Client: The target is a nucleotide-binding universal stress protein of the UspA family, from Halohasta: MVVLAAISDADTDEQILAEAVKLADAFDDELHVVHVRSYDSLSDTEQDATDKTVKQQTKAIAAAAVEDVDRSVVPVGLIGQPAAEILEYAEEIDTRYLVIGGQKRSPVGKALFGSTTQKVLLGAERPVVTVMG
The starting binder is a nanobody, numbered sequentially rather than by an antibody scheme: DVQLQESGGGLVQAGGSLRLSCAASGSLSDFTITGWWRQAPGKEREFVARIYDGEIAYLADSVKGRFTISIDSAENTLALQMNRLKPEDTAVYYCFAWDRGRYWGQGTQVTVSS

Computed backbone of the complex, before any changes:
């Protein structure tokens, strides 16, 4: 089976990856690291590029994030609506655990998730591990 | 639209070998995932082998050491080499590709007699 970590090209990625590595090692699973970019987030130059080119650039972001990880990792780059792409990929690879980021607290003392994390949690049919930063 | 066409199925005795091929109308290297799934009578479709971005291959535990998956970039074909076949390998084998959508071949029958 596969442990799938979804990263956002942010400082919290290190914490997400650390937990995903522990899970993958514990179950002797494949480790996949996915980064998704929406069409709205692309620069003018990137919007002119082919989908294949943008996917490879996005994969390169995931690959850079795992450069120091001391095990085999499959870096994955996708383009589309982030939650939808993460959920669709998670089903294709038979994911054991989906590892994503979150926030510890809102101003009113409840955990607050970003829009992508909230959509993943609502749509997931696989166990989700939320790494609070 | 991507079209996938399997070939190489048939009847083989236990311990024998078969090589399945899948021809694609588009470049196989453009897909995030390419691979093989199988479905035995009365069972759900199950994973056999896959390649990520044409480079990194994974095989199901039940076929490790017996099956090999590869892409021939020059022929644009996905291959499954099946060695030391067992009656439990009897199934319809489907070529599969994924990139923001699933694409399946029509399937090829593999029958392994004991």
């Amino acid at each position: 089976m596969v442990v799938l970590a979804a990263i956002s090209d942010a400082d919290t990625d290190e914490q997400i990856l650390a937990e995903a590595v522990k899970l993958a090692d514990a179950f002797d699973d494949e480790l996949h690291v996915v980064h998704v970019r929406s069409y709205d987030s692309l620069s003018d130059t990137e919007q002119d590029a082919t989908d294949k080119t943008v996917k490879q650039q996005t994969k390169a972001i995931a690959a850079a994030a795992v450069e120091d990880v001391d095990r085999s990792v499959v870096p994955v780059g996708l383009i589309g609506q982030p939650a939808a792409e993460i959920l669709e990929y998670a089903e294709e690879i038979d994911t054991r655990y989906l590892v994503i980021g979150g926030q510890k607290r809102s101003p009113v003392g409840k955990a607050l998730f970003g829009s992508t994390t909230q959509k993943v949690l609502l749509g997931a049919e696989r166990p989700v591990v939320t790494v609070m930063g | 639209d991507v079209q996938l066409q399997e070939s190489g199925g048939g009847l083989v005795q236990a311990g024998g070998s078969l090589r399945l091929s899948c021809a694609a109308s588009g470049s196989l290297s453009d897909f995030t995932i390419t691979g093989w799934w199988r479905q035995a009578p009365g069972k759900e479709r199950e994973f056999v082998a896959r390649i990520y971005d044409g480079e990194i291959a994974y095989l199901a535990d039940s076929v490790k050491g017996r099956f090999t998956i590869s892409i021939d970039s020059a022929e644009n074909t996905l291959a499954l080499q099946m060695n030391r076949l067992k009656p439990e390998d009897t199934a319809v084998y489907y070529c599969f590709a994924w990139d923001r959508g699933r694409y399946w071949g029509q399937g090829t029958q593999v029958t392994v007699s004991s």
What is the site like?

Consultant: The target offers strand residues, including E30, V74 and L78, and helical ones, including K52, K55, K59, E88, Y89, E92 and I93. All structures and binding outcomes here are computed, and none is measured.

Client: The starting nanobody has no reliable pose, so its D30 in CDR1 and Y52 in CDR2 have no known partners. Should D30V+Y52F be avoided?

Consultant: Yes, predicted binding drops. Making both positions more hydrophobic still gives no dependable pose, so the starting design remains the parent.

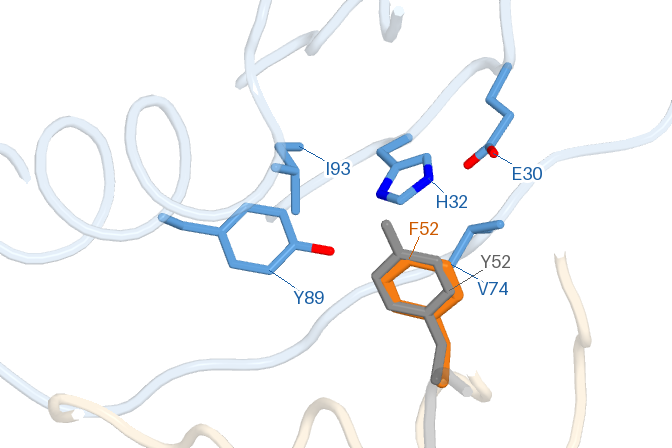
Y52F near target H32, V74 and Y89, with the old side chain gray, the new one orange and target residues blue. Throughout, dashed lines are the polar contacts of just the one model drawn; only those that persist from model to model count as bonds in the text.

Client: Binder D53 and I56, in CDR2, also lack assigned contacts. Is D53R+I56T expected to keep, gain or lose binding?

Consultant: Likely to lose it. The pose stays unresolved, leaving no contacts to explain why.

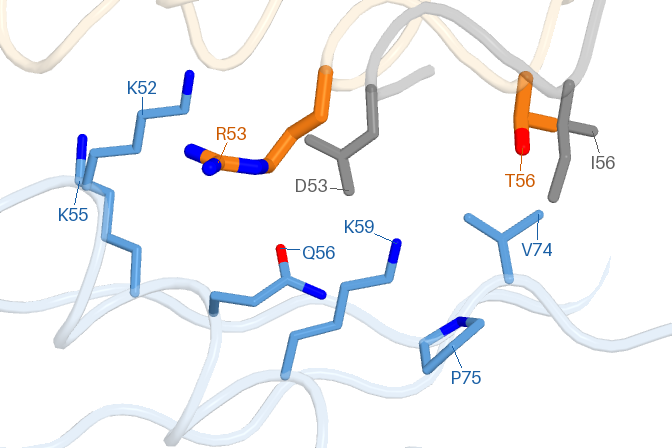
D53R+I56T beside target K55, K59 and V74.

Client: Binder T32 in CDR1, and F96 and R100 in CDR3, are equally unplaced. Does T32L+F96K+R100V make a better binder?

Consultant: No, a worse one, as modelled. Without a credible pose, no single swap can be blamed.

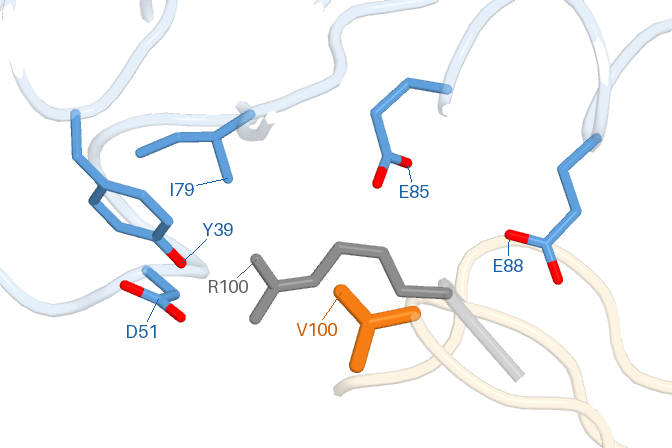
R100V with target Y39, E85 and E88.

Client: Will Y52N, at that unplaced CDR2 tyrosine, let the binder engage the target more strongly?

Consultant: Yes, far more strongly, the predictions say. A clear pose emerges, with binder N52 resting on target V74 and hydrogen-bonding to target Y89. A small polar amide probably fits where an aromatic ring cannot. This variant becomes the parent.

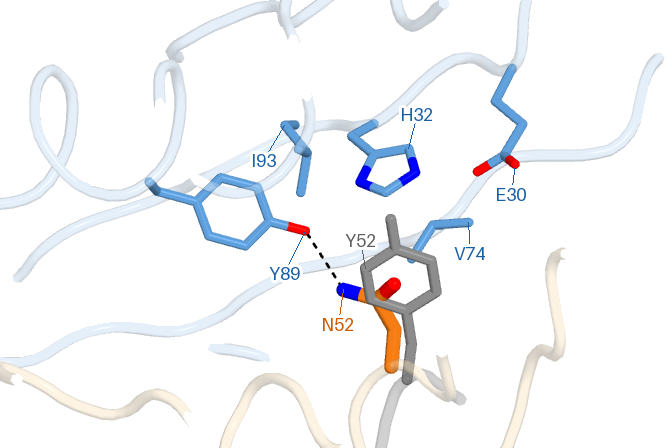
Y52N among target H32, V74 and Y89.

Client: The parent's I33, in CDR1, lies against target Y89 and E92. Should I33F be avoided?

Consultant: Yes, predicted binding falls sharply and the pose becomes uncertain. The ring may be too bulky for this arrangement.

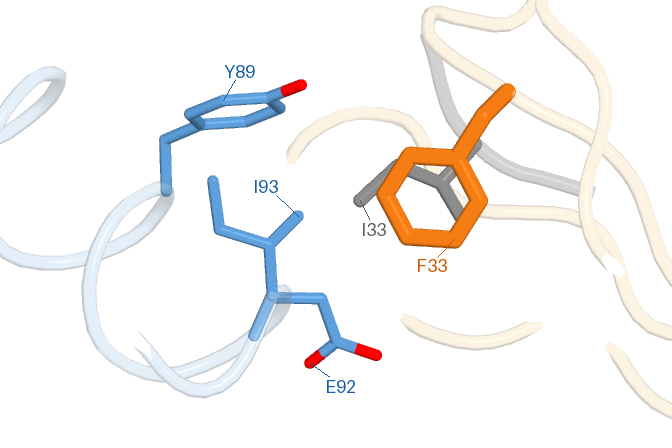
I33F next to target Y89, E92 and I93.

Client: In CDR2, binder R50 forms a salt bridge with target E30, and binder I56 leans on target V74. Would R50V+I56L keep, gain or lose binding?

Consultant: Likely to lose a great deal, along with any trustworthy pose. Valine cannot pair with glutamate, which is a plausible cause, but leucine's different branching could also matter.

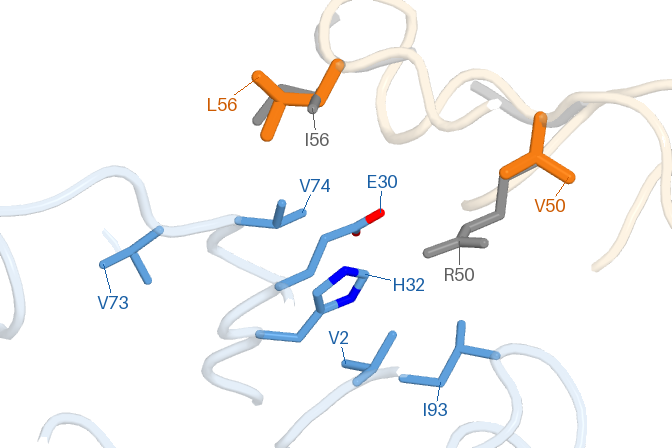
R50V+I56L laid onto the parent's pose, near target E30 and V74.

Client: Back to binder I33, against target Y89 and E92. Does I33K make a better binder?

Consultant: No, a much worse one in the model, with no settled pose. Although lysine could complement the glutamate, this position seems to prefer a compact hydrophobic side chain to either a long charged one or a ring.

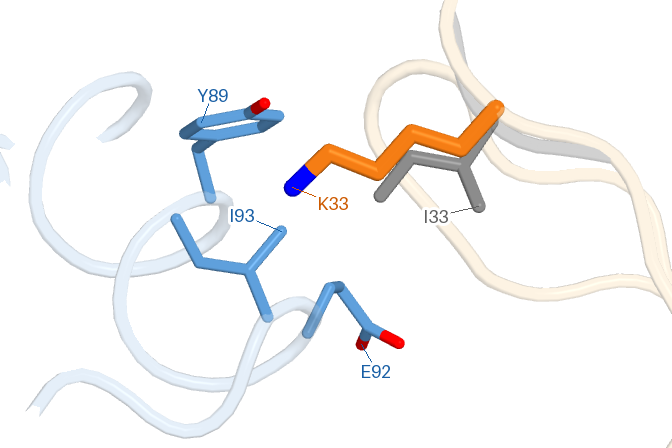
I33K superimposed on the parent's pose, beside target Y89 and E92.

Client: Binder T32 hydrogen-bonds to target K55 and touches target L78 and Y89. Will T32E strengthen engagement?

Consultant: No, it is predicted to weaken it greatly, and the binder no longer docks convincingly. Placing a charge against leucine and tyrosine probably costs more than the nearby lysine repays.

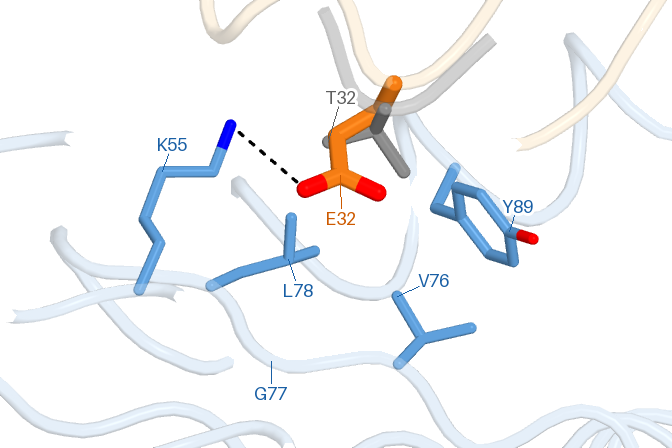
T32E with target K55, L78 and Y89.

Client: Binder Y58, in CDR2, rests on target E30, while binder F96 only grazes target E92. Should Y58N+F96Y be avoided?

Consultant: No, it boosts predicted binding. Binder N58 keeps the contact with target E30 and adds a hydrogen bond, and binder Y96 hydrogen-bonds to target E92. Both glutamates gain a polar partner, which likely helps, though the credit cannot be divided. Both swaps join the parent.

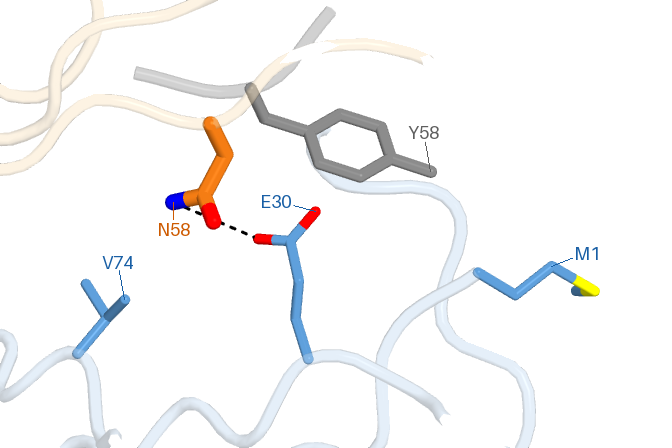
Y58N near target E30 and V74.

Client: Binder D53 has a salt bridge to target K59. What is expected of D53P: keeping, gaining or losing binding?

Consultant: Likely gaining. Proline hardly reaches target K59, but binder E55 now settles against target V74 and P75. The rigid residue may shape CDR2 in a way that outweighs the lost charge pair. This is the new parent.

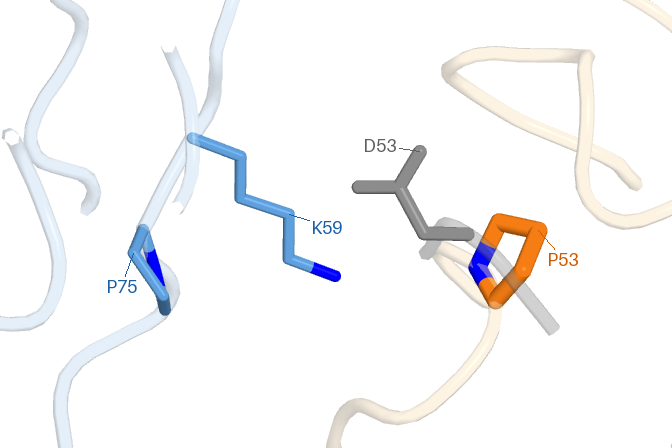
D53P beside target K59 and P75.

Client: In this parent, P53 just brushes target K59, Y96 just brushes target E92, and R100 lies on target E85. Does P53D+Y96K+R100G make a better binder?

Consultant: Yes, it is predicted to. Binder D53 regains its salt bridge to target K59, and binder K96 both pairs with target E92 and hydrogen-bonds to its backbone. Binder G100 scarcely touches target E88. The backbone of binder D99 now bonds to target K55, while binder D30 and T32 lose their bonds to it and binder E55 leaves target V74.

The added charge pairs probably help, though no swap is isolated. Lysine at binder position 96 was also in an earlier losing variant, so its companions seem to matter. All three swaps carry forward.

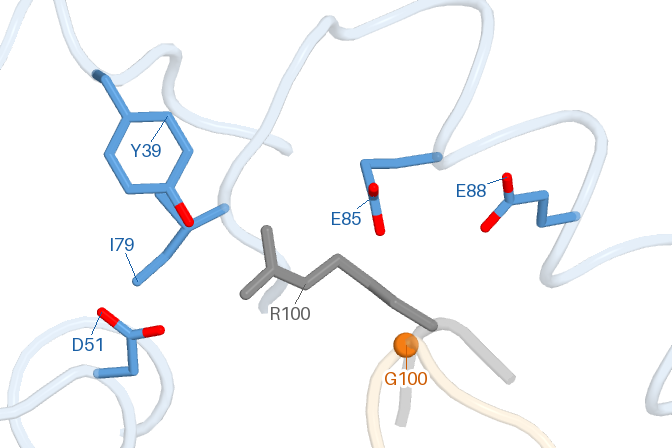
R100G with target E85 and E88.

Client: So binder D53 pairs with target K59, and binder K96 with target E92. Will D53W+K96E engage the target more strongly?

Consultant: No, far less strongly, by prediction. Binder W53 spreads over target K55, Q56 and K59, and binder E96 puts a negative charge beside target E92. Two lost salt bridges and that repulsion apparently outweigh the packing and a new bridge from binder D99 to target K55.

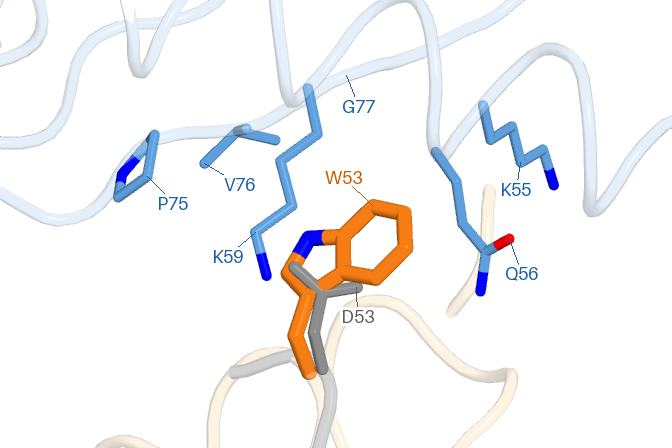
D53W near target K55, Q56 and K59.

Client: Binder W98, in CDR3, nestles against target L78, E88, Y89 and E92. Should W98R be avoided?

Consultant: Yes, modelled binding drops steeply and no reliable pose remains. Arginine might suit the glutamates, but it presumably cannot replace the broad ring against leucine and tyrosine.

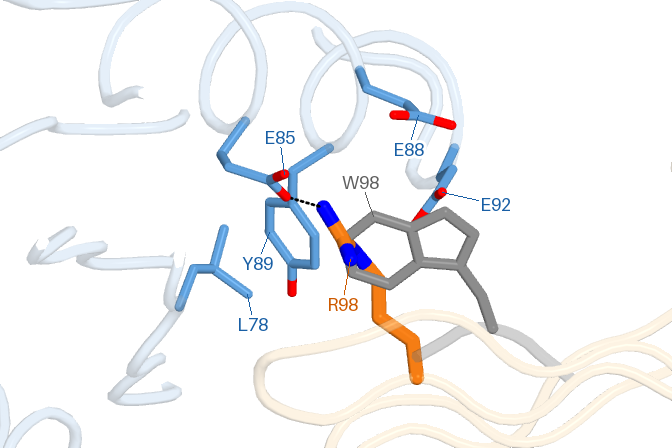
W98R among target L78, E88, Y89 and E92.

Client: Binder D30 touches and forms a salt bridge with target K52. Binder I33 packs against target Y89, and binder N52 touches target V74 and hydrogen-bonds to that tyrosine. Would D30G+I33F+N52S keep, gain or lose binding?

Consultant: Likely to lose much of it. Binder G30 hardly meets target K52, binder F33 shifts onto target E92 and I93, and binder S52 keeps target V74 but drops the hydrogen bond. Binder E55 also loses a salt bridge to target K59. Weakening the hold on target Y89 may be costly, and I33F already fared badly alone.

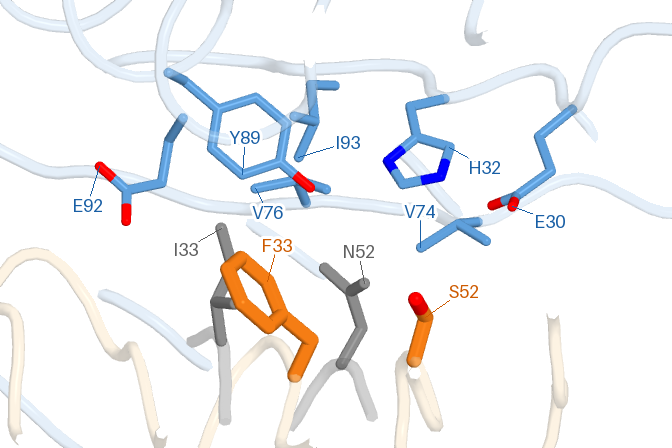
N52S and I33F around target V74, Y89, E92 and I93.

Client: Again at binder W98, with its contacts to target L78, E88, Y89 and E92, does W98K make a better binder?

Consultant: No, a far worse one is predicted, with an uncertain pose. Both positive replacements fare alike, suggesting that this spot needs tryptophan's flat surface more than a complementary charge.

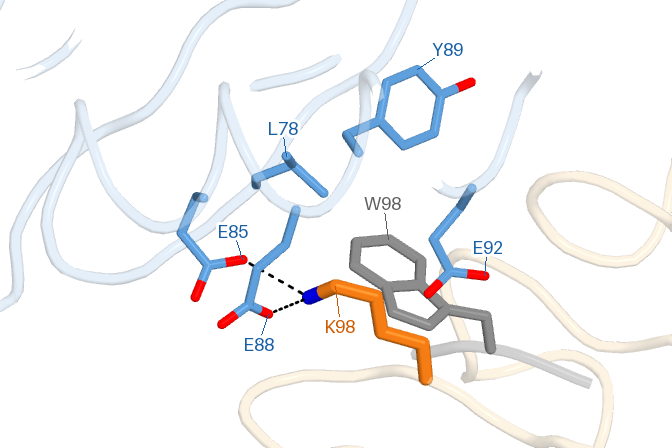
W98K with target L78, E88, Y89 and E92.

Client: Binder D30 pairs with target K52, the backbone of binder D99 bonds to target K55, and binder R102, in CDR3, lies along target E92 in a salt bridge. Will D30A+D99E+R102N tighten engagement?

Consultant: No, the model expects it to weaken. Target K55 gains a salt bridge from binder E99, a backbone hydrogen bond from binder A30 and a hydrogen bond from binder T32. But binder N102 only skims target E92, and binder W98 slips off target L78. The gains probably fail to cover that slip and two lost salt bridges.

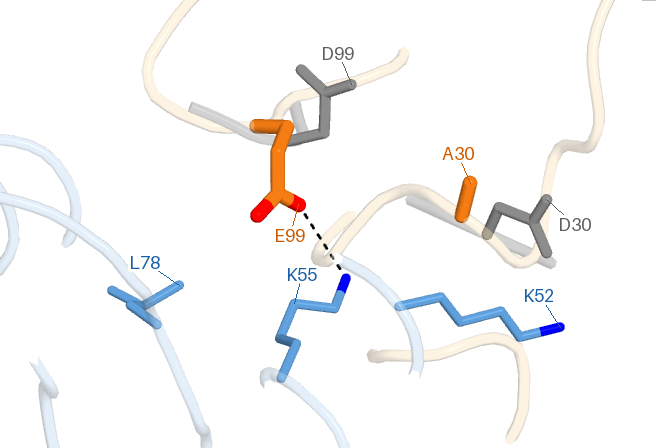
D30A and D99E near target K52, K55 and L78.

Client: Take binder D53 alone, paired with target K59. Should D53Q be avoided?

Consultant: Yes, predicted binding drops heavily. Binder Q53 touches target K59 and V76 and hydrogen-bonds to the backbone of target G77. Meanwhile binder N58 loses its bond to target E30, and binder W98 leaves target L78. Proline helped an earlier parent without a salt bridge, so the harm may come from a shifted fit as well as the missing charge.

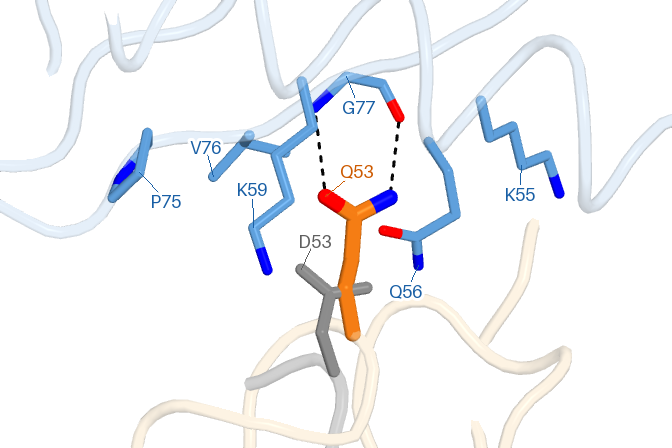
D53Q beside target K59, V76 and G77.

Client: Binder D53 and E55 both pair with target K59, and binder I56 rests on target V74. Is D53T+E55D+I56T expected to keep, gain or lose binding?

Consultant: Likely to lose it by a wide margin. Binder D55 retains a salt bridge to target K59, binder T53 makes only a backbone hydrogen bond with it, and binder T56 has no consistent contact. Giving up both a charge pair and hydrophobic packing plausibly explains the drop, despite a new bridge from binder D99 to target K55.

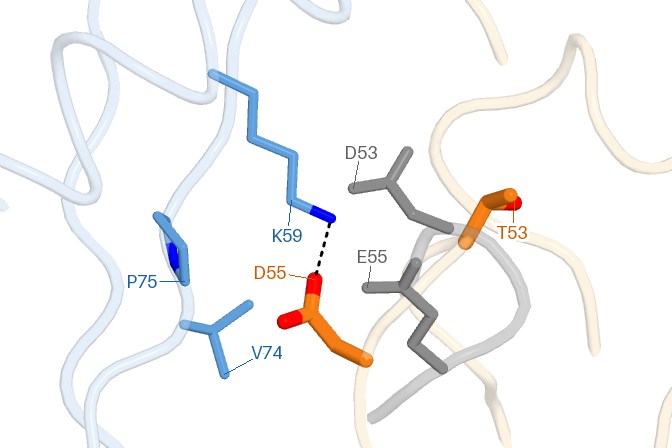
D53T and E55D near target K59, V74 and P75.

Client: Which design comes out best overall?

Consultant: The current parent, which is the start plus Y52N+Y58N+F96K+R100G, with D53 restored. It has a well-defined modelled interface and far better predicted binding than the start.
Its sequence is: DVQLQESGGGLVQAGGSLRLSCAASGSLSDFTITGWWRQAPGKEREFVARINDGEIANLADSVKGRFTISIDSAENTLALQMNRLKPEDTAVYYCKAWDGGRYWGQGTQVTVSS

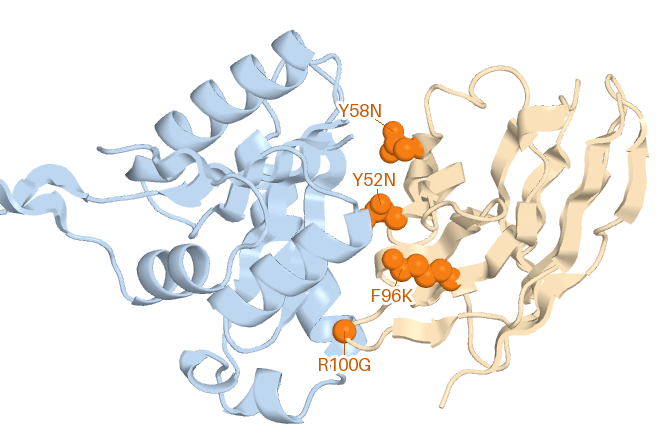
The whole final complex, with the target pale blue, the binder pale orange and side chains that differ from the start as orange spheres.

Client: What does this target want from a binder?

Consultant: The predictions favor a snug core around target Y89. Binder W98 supplies a broad aromatic face, T32 and I33 supply compact uncharged side chains, and N52 supplies a small amide that hydrogen-bonds to the tyrosine. Binder N52 and I56 also cover target V74.

Around that core, they favor matched charges and hydrogen bonds. Binder R50 and N58 meet target E30, binder K96 and R102 meet target E92, binder D30 meets target K52, and binder D53 and E55 meet target K59. Much of that support comes from combined swaps, so individual contributions are less certain.

On the binder, they disfavor aromatic rings at 33 or 52, the charged replacements tried at 32, 33 and 98, glutamine at 53, and probably an acid at 96. A nearby opposite charge on the target does not appear to justify giving up a good hydrophobic fit.